Client: The target is a BlaI/MecI/CopY family transcriptional regulator from Bacteroidota: MKPTESELEILQVLWANGPSTVRQVNEQLSQAKEVGYTTTLKLMQIMHEKGLLSRTEEGRYHIYQALIGEAETQQHLLDRFVDTAFRGSAMKLVMQALGNSKATPQELAALQRLIDNLNPENN

The starting nanobody, numbered sequentially: QVQLVESGGGLVQAGGSLRLSCAASERTSSRYSMGWFRQAPGKEREFVAAISSSGRYTDYADSVKGRFTISRDNNKNTISLQMNSLKPEDTAVYYCAARSYYGAVTSTDLADHWGQGTQVTVSS

Predicted starting complex, target first:
């Protein structure tokens, strides 16, 4: 299971702003596109049920926080991408990436870190 | 396939402290949210605490906030539950749980893997 695009957008707001009410999240999402308050409310309630957000009461409002981090989310998406597109082969990912570009030393270092994170022998 | 083994349970007087530990088989630390649940006699298993795969994000049941602390050592594939200011109501079998898919293990329905449990008894 992976987060939906809408769930990622909500997580991005919470990662940037910290604990927030539904209204605060909705107001920030509304800067980029039209989204209704009720839609944001329903998504955040579902995300709480799915273990993506914690929820606490503060007065008459619920305050939500993310329960998974940006790096963890990126790692899970990468793991899924390798599994689905490259049949779990980190070597195929490396070969495809190197074949598509002239990598800078900085890009090669970043790719090496990705390989280290995917390869159980380096962990 | 992950295996979870709890340890550290025992008998303790009210007001005391106890530290539970859960050892996971070799490959859980970077992929799994892990957590603690407990089950008192005659009651349903309930959420106690969860920690994200990185260890950075935690959640707690209201009944244990401020008294219990979950922590994670990914180098040793373990999580721990430090239980302070224990009450007789904390008496239960404590279970380690893991969730192998995206998200925190904050309810029994979300857990993919369970340990065998360790008994904690808090006497008055």
């Amino acid at each position: 299971m992976k987060p939906t695009e809408s769930e990622l957008e909500i997580l991005q707001v919470l990662w940037a702003n910290g604990p927030s009410t539904v209204r605060q999240v909705n107001e920030q999402l509304s800067q980029a596109k039209e989204v209704g308050y009720t839609t944001t409310l329903k998504l955040m309630q579902i995300m709480h049920e799915k273990g993506l957000l914690s929820r606490t009461e503060e007065g008459r409002y619920h305050i939500y926080q993310a329960l998974i981090g940006e790096a963890e989310t990126q790692q899970h998406l990468l793991d899924r991408f390798v599994d689905t597109a490259f049949r779990g082969s980190a070597m195929k990912l490396v070969m495809q990436a190197l074949g598509n570009s002239k990598a800078t030393p900085q890009e090669l270092a970043a790719l090496q870190r990705l390989i280290d994170n995917l390869n159980p022998e380096n962990n | 396939q992950v295996q979870l083994v709890e340890s550290g349970g025992g008998l303790v007087q009210a007001g005391g402290s106890l530290r539970l530990s859960c050892a996971a088989s070799e490959r859980t630390s970077s992929r799994y949210s892990m957590g603690w649940f407990r089950q008192a006699p005659g009651k349903e298993r309930e959420f106690v605490a969860a920690i994200s795969s990185s260890g950075r994000y935690t959640d707690y049941a209201d009944s244990v906030k401020g008294r219990f602390t979950i922590s994670r050592d990914n180098n040793k594939n373990t999580i721990s539950l430090q239980m302070n200011s224990l009450k007789p109501e904390d008496t239960a079998v404590y279970y380690c749980a893991a969730r192998s898919y995206y998200g925190a293990v904050t309810s029994t329905d979300l857990a993919d893997h369970w340990g065998q449990g360790t008994q904690v008894t808090v006497s008055s």

Consultant: Every structure and mutation effect here is inferred from a prediction model, not measured.

Client: What does Thr58Asn/Asp59Glu do in the binder's CDR2?

Consultant: It is predicted to diminish binding. Position 58 only grazes target Leu67 either way. Asp59 rests against target Ser54 and Leu67, while the longer Glu keeps only Leu67. That loss may matter, and new hydrogen bonds from binder Ser30 and Tyr102 to target His76 evidently don't compensate.

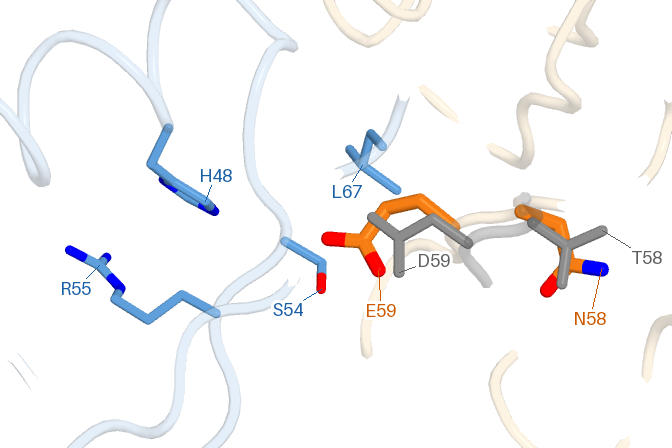
Thr58Asn/Asp59Glu near target Ser54 and Leu67, with old side chains gray, new ones orange and target residues blue. Only one of the repeated predictions is pictured each time, with dashes for its possible hydrogen bonds; the text counts only contacts that most of the models share.

Client: And Ser53Asn/Asp59His?

Consultant: This variant is less likely to bind, by the model. His59 keeps Asp59's contacts, but Asn53 loses the hydrogen bonds that Ser53 makes to Glu72, on a target helix. A small hydroxyl may fit that carboxylate better, though the histidine could share the blame.

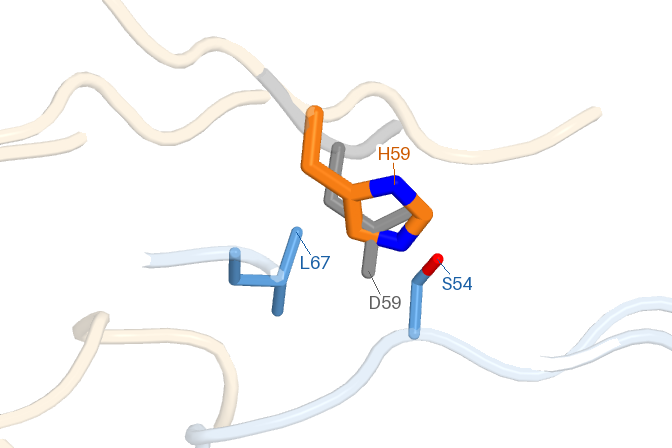
Asp59His beside target Ser54 and Leu67.

Client: What about Tyr101Phe, in CDR3?

Consultant: The model predicts a boost to binding, making this the running best. Tyr101 has no stable contact, whereas Phe lies against target Met1, plausibly a good partner for a less polar ring. Binder Tyr57 also gains contact with target Ala66.

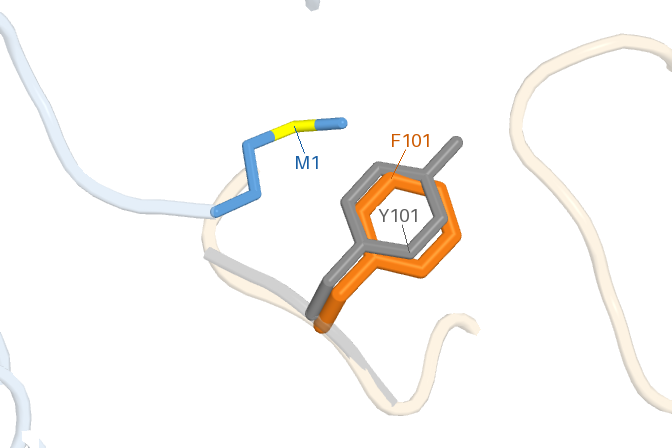
Tyr101Phe with target Met1.

Client: Building on that, Tyr102Gly/Ala104Ile?

Consultant: Predicted binding diminishes sharply. In the running best, Tyr102 nestles among target Pro3, Leu52, Ile68, Thr73 and His76 and hydrogen-bonds to Thr73. Ala104 touches target Leu67 and makes a backbone-to-backbone hydrogen bond with target Gly51. The variant cannot be placed reliably; glycine probably empties the ring's site, and branched Ile may crowd its surroundings.

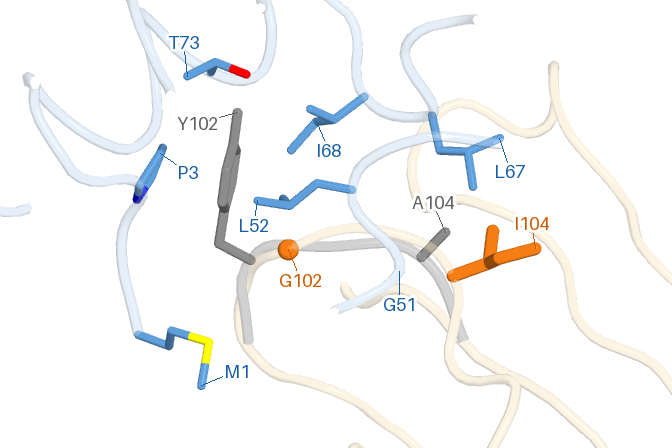
Tyr102Gly/Ala104Ile among target Pro3, Gly51, Leu52, Leu67 and Ile68.

Client: How does Ser52Tyr/Tyr57Lys fare?

Consultant: It is far less likely to bind, by the model. In CDR2, Tyr57 covers the target from Ala66 to Gly69, and Ser52 brushes target Leu67 and Glu72. No dependable complex emerges. Lysine lacks a flat face for that largely nonpolar stretch, and tyrosine may be too big at 52.

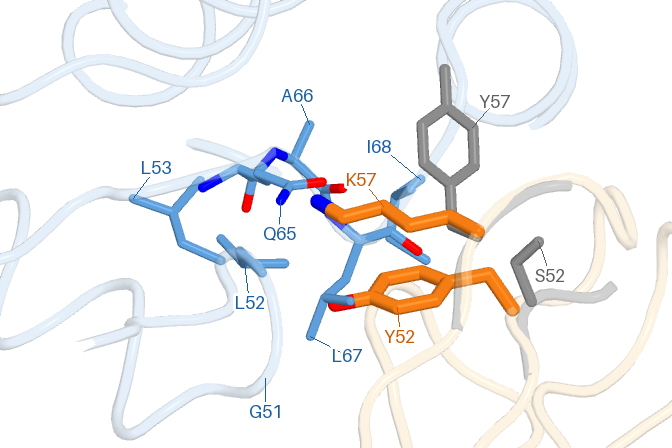
Ser52Tyr/Tyr57Lys overlaid on the earlier pose, near target Ala66, Leu67 and Ile68.

Client: Gly103Asp, by itself?

Consultant: That is predicted to diminish binding greatly. This CDR3 glycine skims target Gly51, Leu52 and Ile68, and with Asp the binder's position becomes uncertain. A carboxylate would probably be unwelcome beside those nonpolar residues.

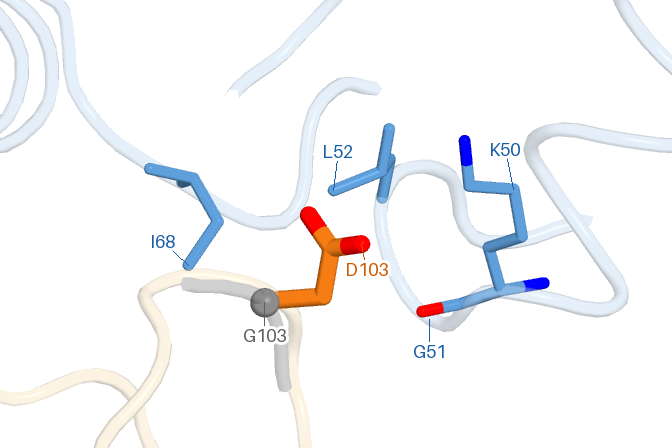
Gly103Asp superimposed on the earlier pose, by target Gly51, Leu52 and Ile68.

Client: And the opposite charge, Gly103Lys?

Consultant: Binding is again much less likely, by the model, and no trustworthy arrangement replaces glycine's light contacts. Since both charges fare badly, I infer that there is little room, that charge is poorly tolerated, or that the loop needs glycine's backbone freedom.

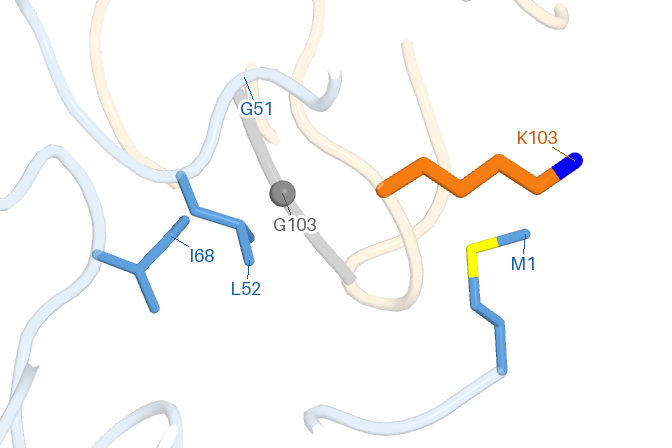
Gly103Lys laid onto the earlier pose, near target Gly51, Leu52 and Ile68.

Client: What happens with Ser54Asn/Tyr102Thr?

Consultant: The pair is predicted to diminish binding severely. Binder Ser54, in CDR2, hydrogen-bonds to target Glu72, and the variant has no reliable placement. Asn may disturb that bonding, while Thr keeps a hydroxyl but lacks Tyr102's reach and ring.

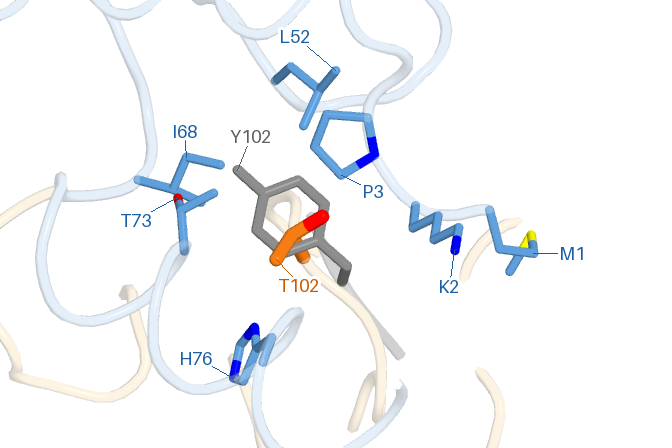
Tyr102Thr amid target Pro3, Leu52, Ile68, Thr73 and His76.

Client: How about Ser52Asn/Ala104Ser?

Consultant: This one is more likely to bind, by the model, and becomes the running best, with Phe101 retained. Asn52 hydrogen-bonds to target Glu72, which Ser52 hardly reaches. Ser104 preserves alanine's backbone bond to target Gly51 and its contact with Leu67. The longer amide reaching the carboxylate is a plausible explanation, though neither mutation is tested alone.

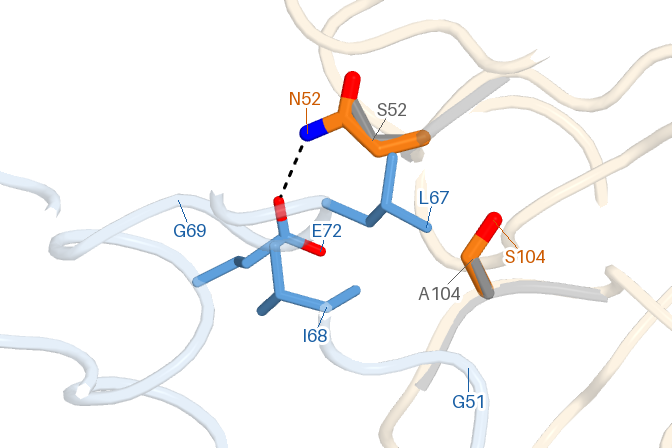
Ser52Asn/Ala104Ser with target Gly51, Leu67 and Glu72.

Client: From there, Phe101Tyr/Ser107Gly?

Consultant: Together they are predicted to boost binding, so both enter the running best. The restored Tyr101 gives up target Met1, and CDR3 position 107 has no lasting contact before or after. The contacts don't explain the gain. Glycine might help the loop settle, but that is conjecture.

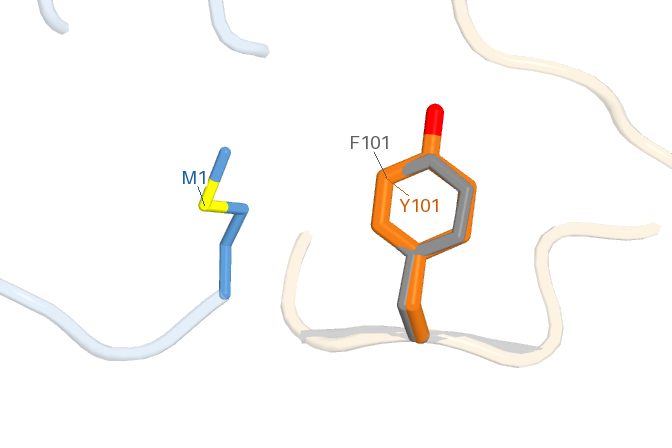
Phe101Tyr next to target Met1.

Client: What comes of Asn52Trp/Ser104Arg?

Consultant: A steep drop in predicted binding. Asn52 bonds to target Glu72 and Ser104 sits against target Gly51 and Leu67; with the replacements, the model settles on no convincing complex. Both are much larger, so crowding at either site is a reasonable guess.

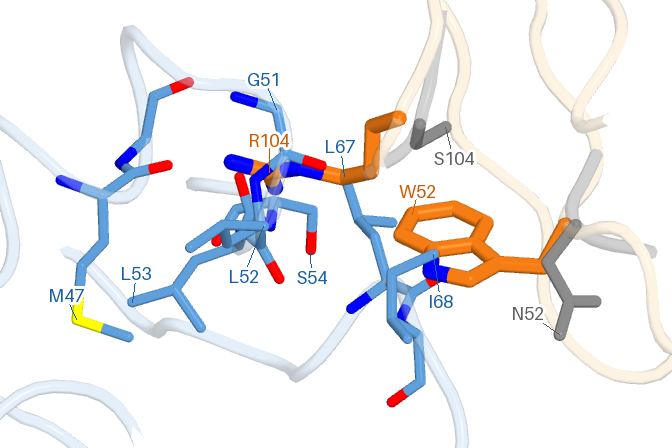
Asn52Trp/Ser104Arg overlaid on the earlier pose, around target Gly51, Leu67 and Ile68.

Client: And Ser104Tyr/Thr106Asp?

Consultant: By the model, it is far less likely to bind. Thr106, in CDR3, lightly meets target His48, Gly51 and Leu67, and the variant's placement is unclear. Asp adds charge there, while Tyr may prevent the close approach that position 104's backbone bond needs. Ile, Arg and Tyr at 104 all accompany large losses, though always alongside another mutation.

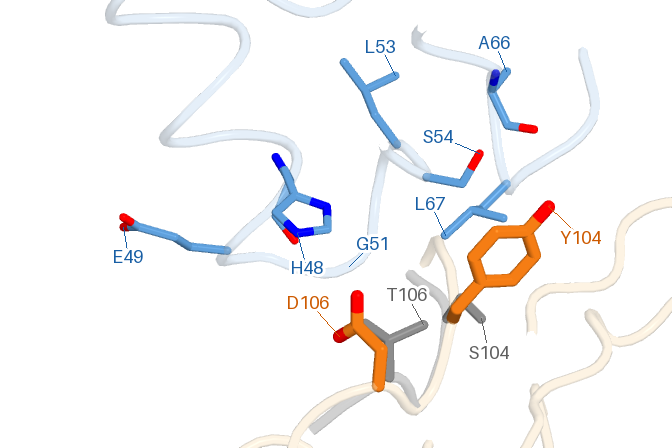
Ser104Tyr/Thr106Asp superimposed on the earlier pose, near target His48, Gly51 and Leu67.

Client: What about Asp59Ser/Thr106Tyr?

Consultant: Predicted binding is greatly diminished, with no credible complex to inspect. The shorter Ser may give up Asp59's contacts with target Ser54 and Leu67, and a ring may not fit where Thr106 only just touches. Their effects can't be separated.

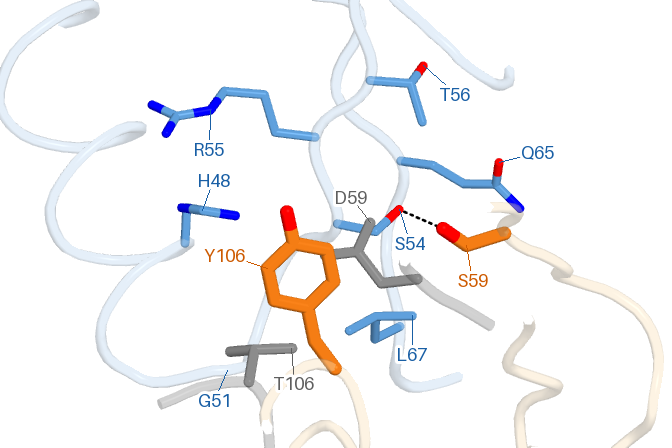
Asp59Ser/Thr106Tyr by target His48, Gly51, Ser54 and Leu67.

Client: Tyr102Val alone?

Consultant: The model finds it much less likely to bind and cannot position it with confidence. This round isolates Tyr102. Valine is hydrophobic, but presumably too short to span target Pro3, Leu52, Ile68 and His76, and it has no hydroxyl for Thr73.

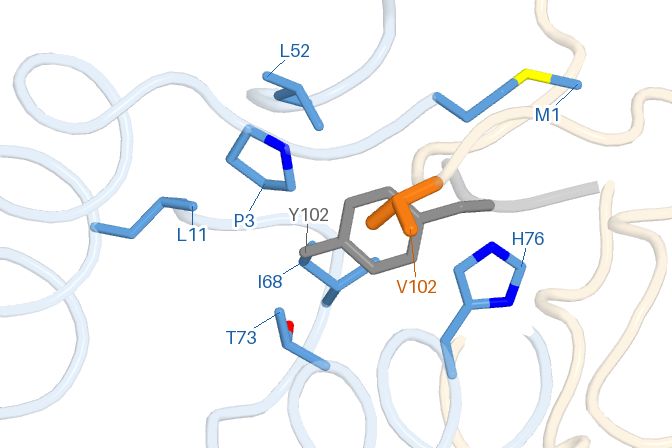
Tyr102Val facing target Pro3, Leu52, Ile68, Thr73 and His76.

Client: And Tyr102Met/Leu110Trp?

Consultant: These are predicted to diminish binding heavily, leaving the complex unresolved. Leu110, in CDR3, leans on target Lys50, where Trp may be too bulky. Met is longer than Val but, like every replacement tried at 102, lacks tyrosine's ring and distant hydroxyl.

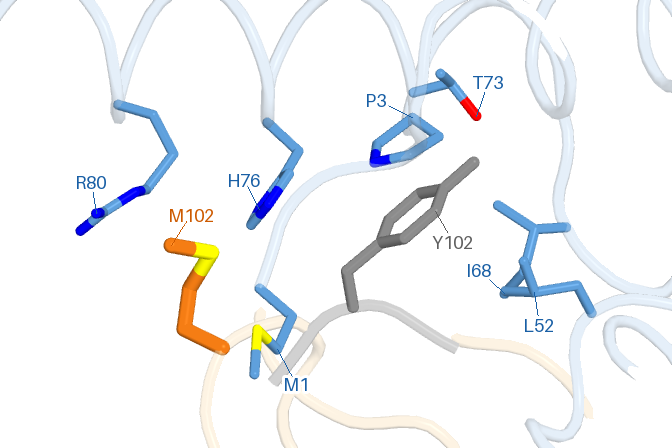
Tyr102Met laid onto the earlier pose, among target Pro3, Leu52, Ile68, Thr73 and His76.

Client: Which design comes out best overall?

Consultant: The one carrying Ser52Asn/Ala104Ser/Ser107Gly, with position 101 back at tyrosine. It has a confidently modelled interface and is far more likely to bind than the start, by the model.

Its sequence: QVQLVESGGGLVQAGGSLRLSCAASERTSSRYSMGWFRQAPGKEREFVAAINSSGRYTDYADSVKGRFTISRDNNKNTISLQMNSLKPEDTAVYYCAARSYYGSVTGTDLADHWGQGTQVTVSS

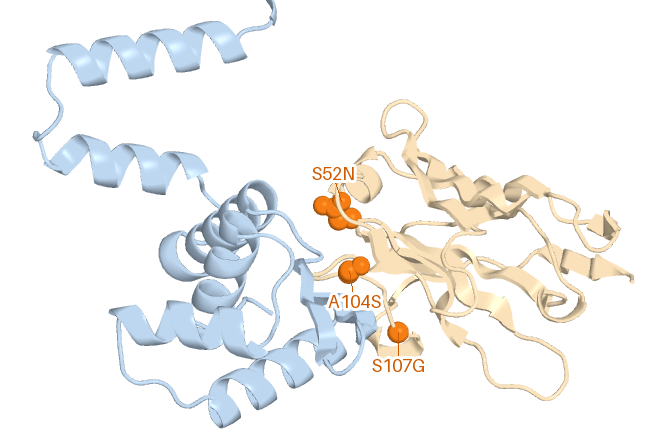
The final complex, with the target pale blue, the binder pale orange and side chains that differ from the start as orange spheres.

Client: So what does this target want from a binder?

Consultant: In CDR3, the predictions favor Tyr102 against target Pro3, Leu52, Ile68 and His76, with a hydrogen bond to Thr73. They favor glycine at 103 and a small residue at 104, whose backbone bonds to target Gly51.

In CDR2, they favor compact hydrogen-bond donors, Asn52 and Ser53, facing target Glu72, with Tyr57 across target Ala66 to Gly69 and Asp59 against target Ser54 and Leu67. Binder Arg99 and Leu110 engage target Lys50, and framework Lys65 hydrogen-bonds to target Thr56, though their individual worth is untested.

The clearest things to avoid are a charged side chain at 103 and losing the ring at 102. On weaker evidence from paired mutations, the predictions also disfavor bulk at 52, 104, 106 and 110, and replacing binder Ser53, Ser54, Tyr57, Asp59 or Thr106.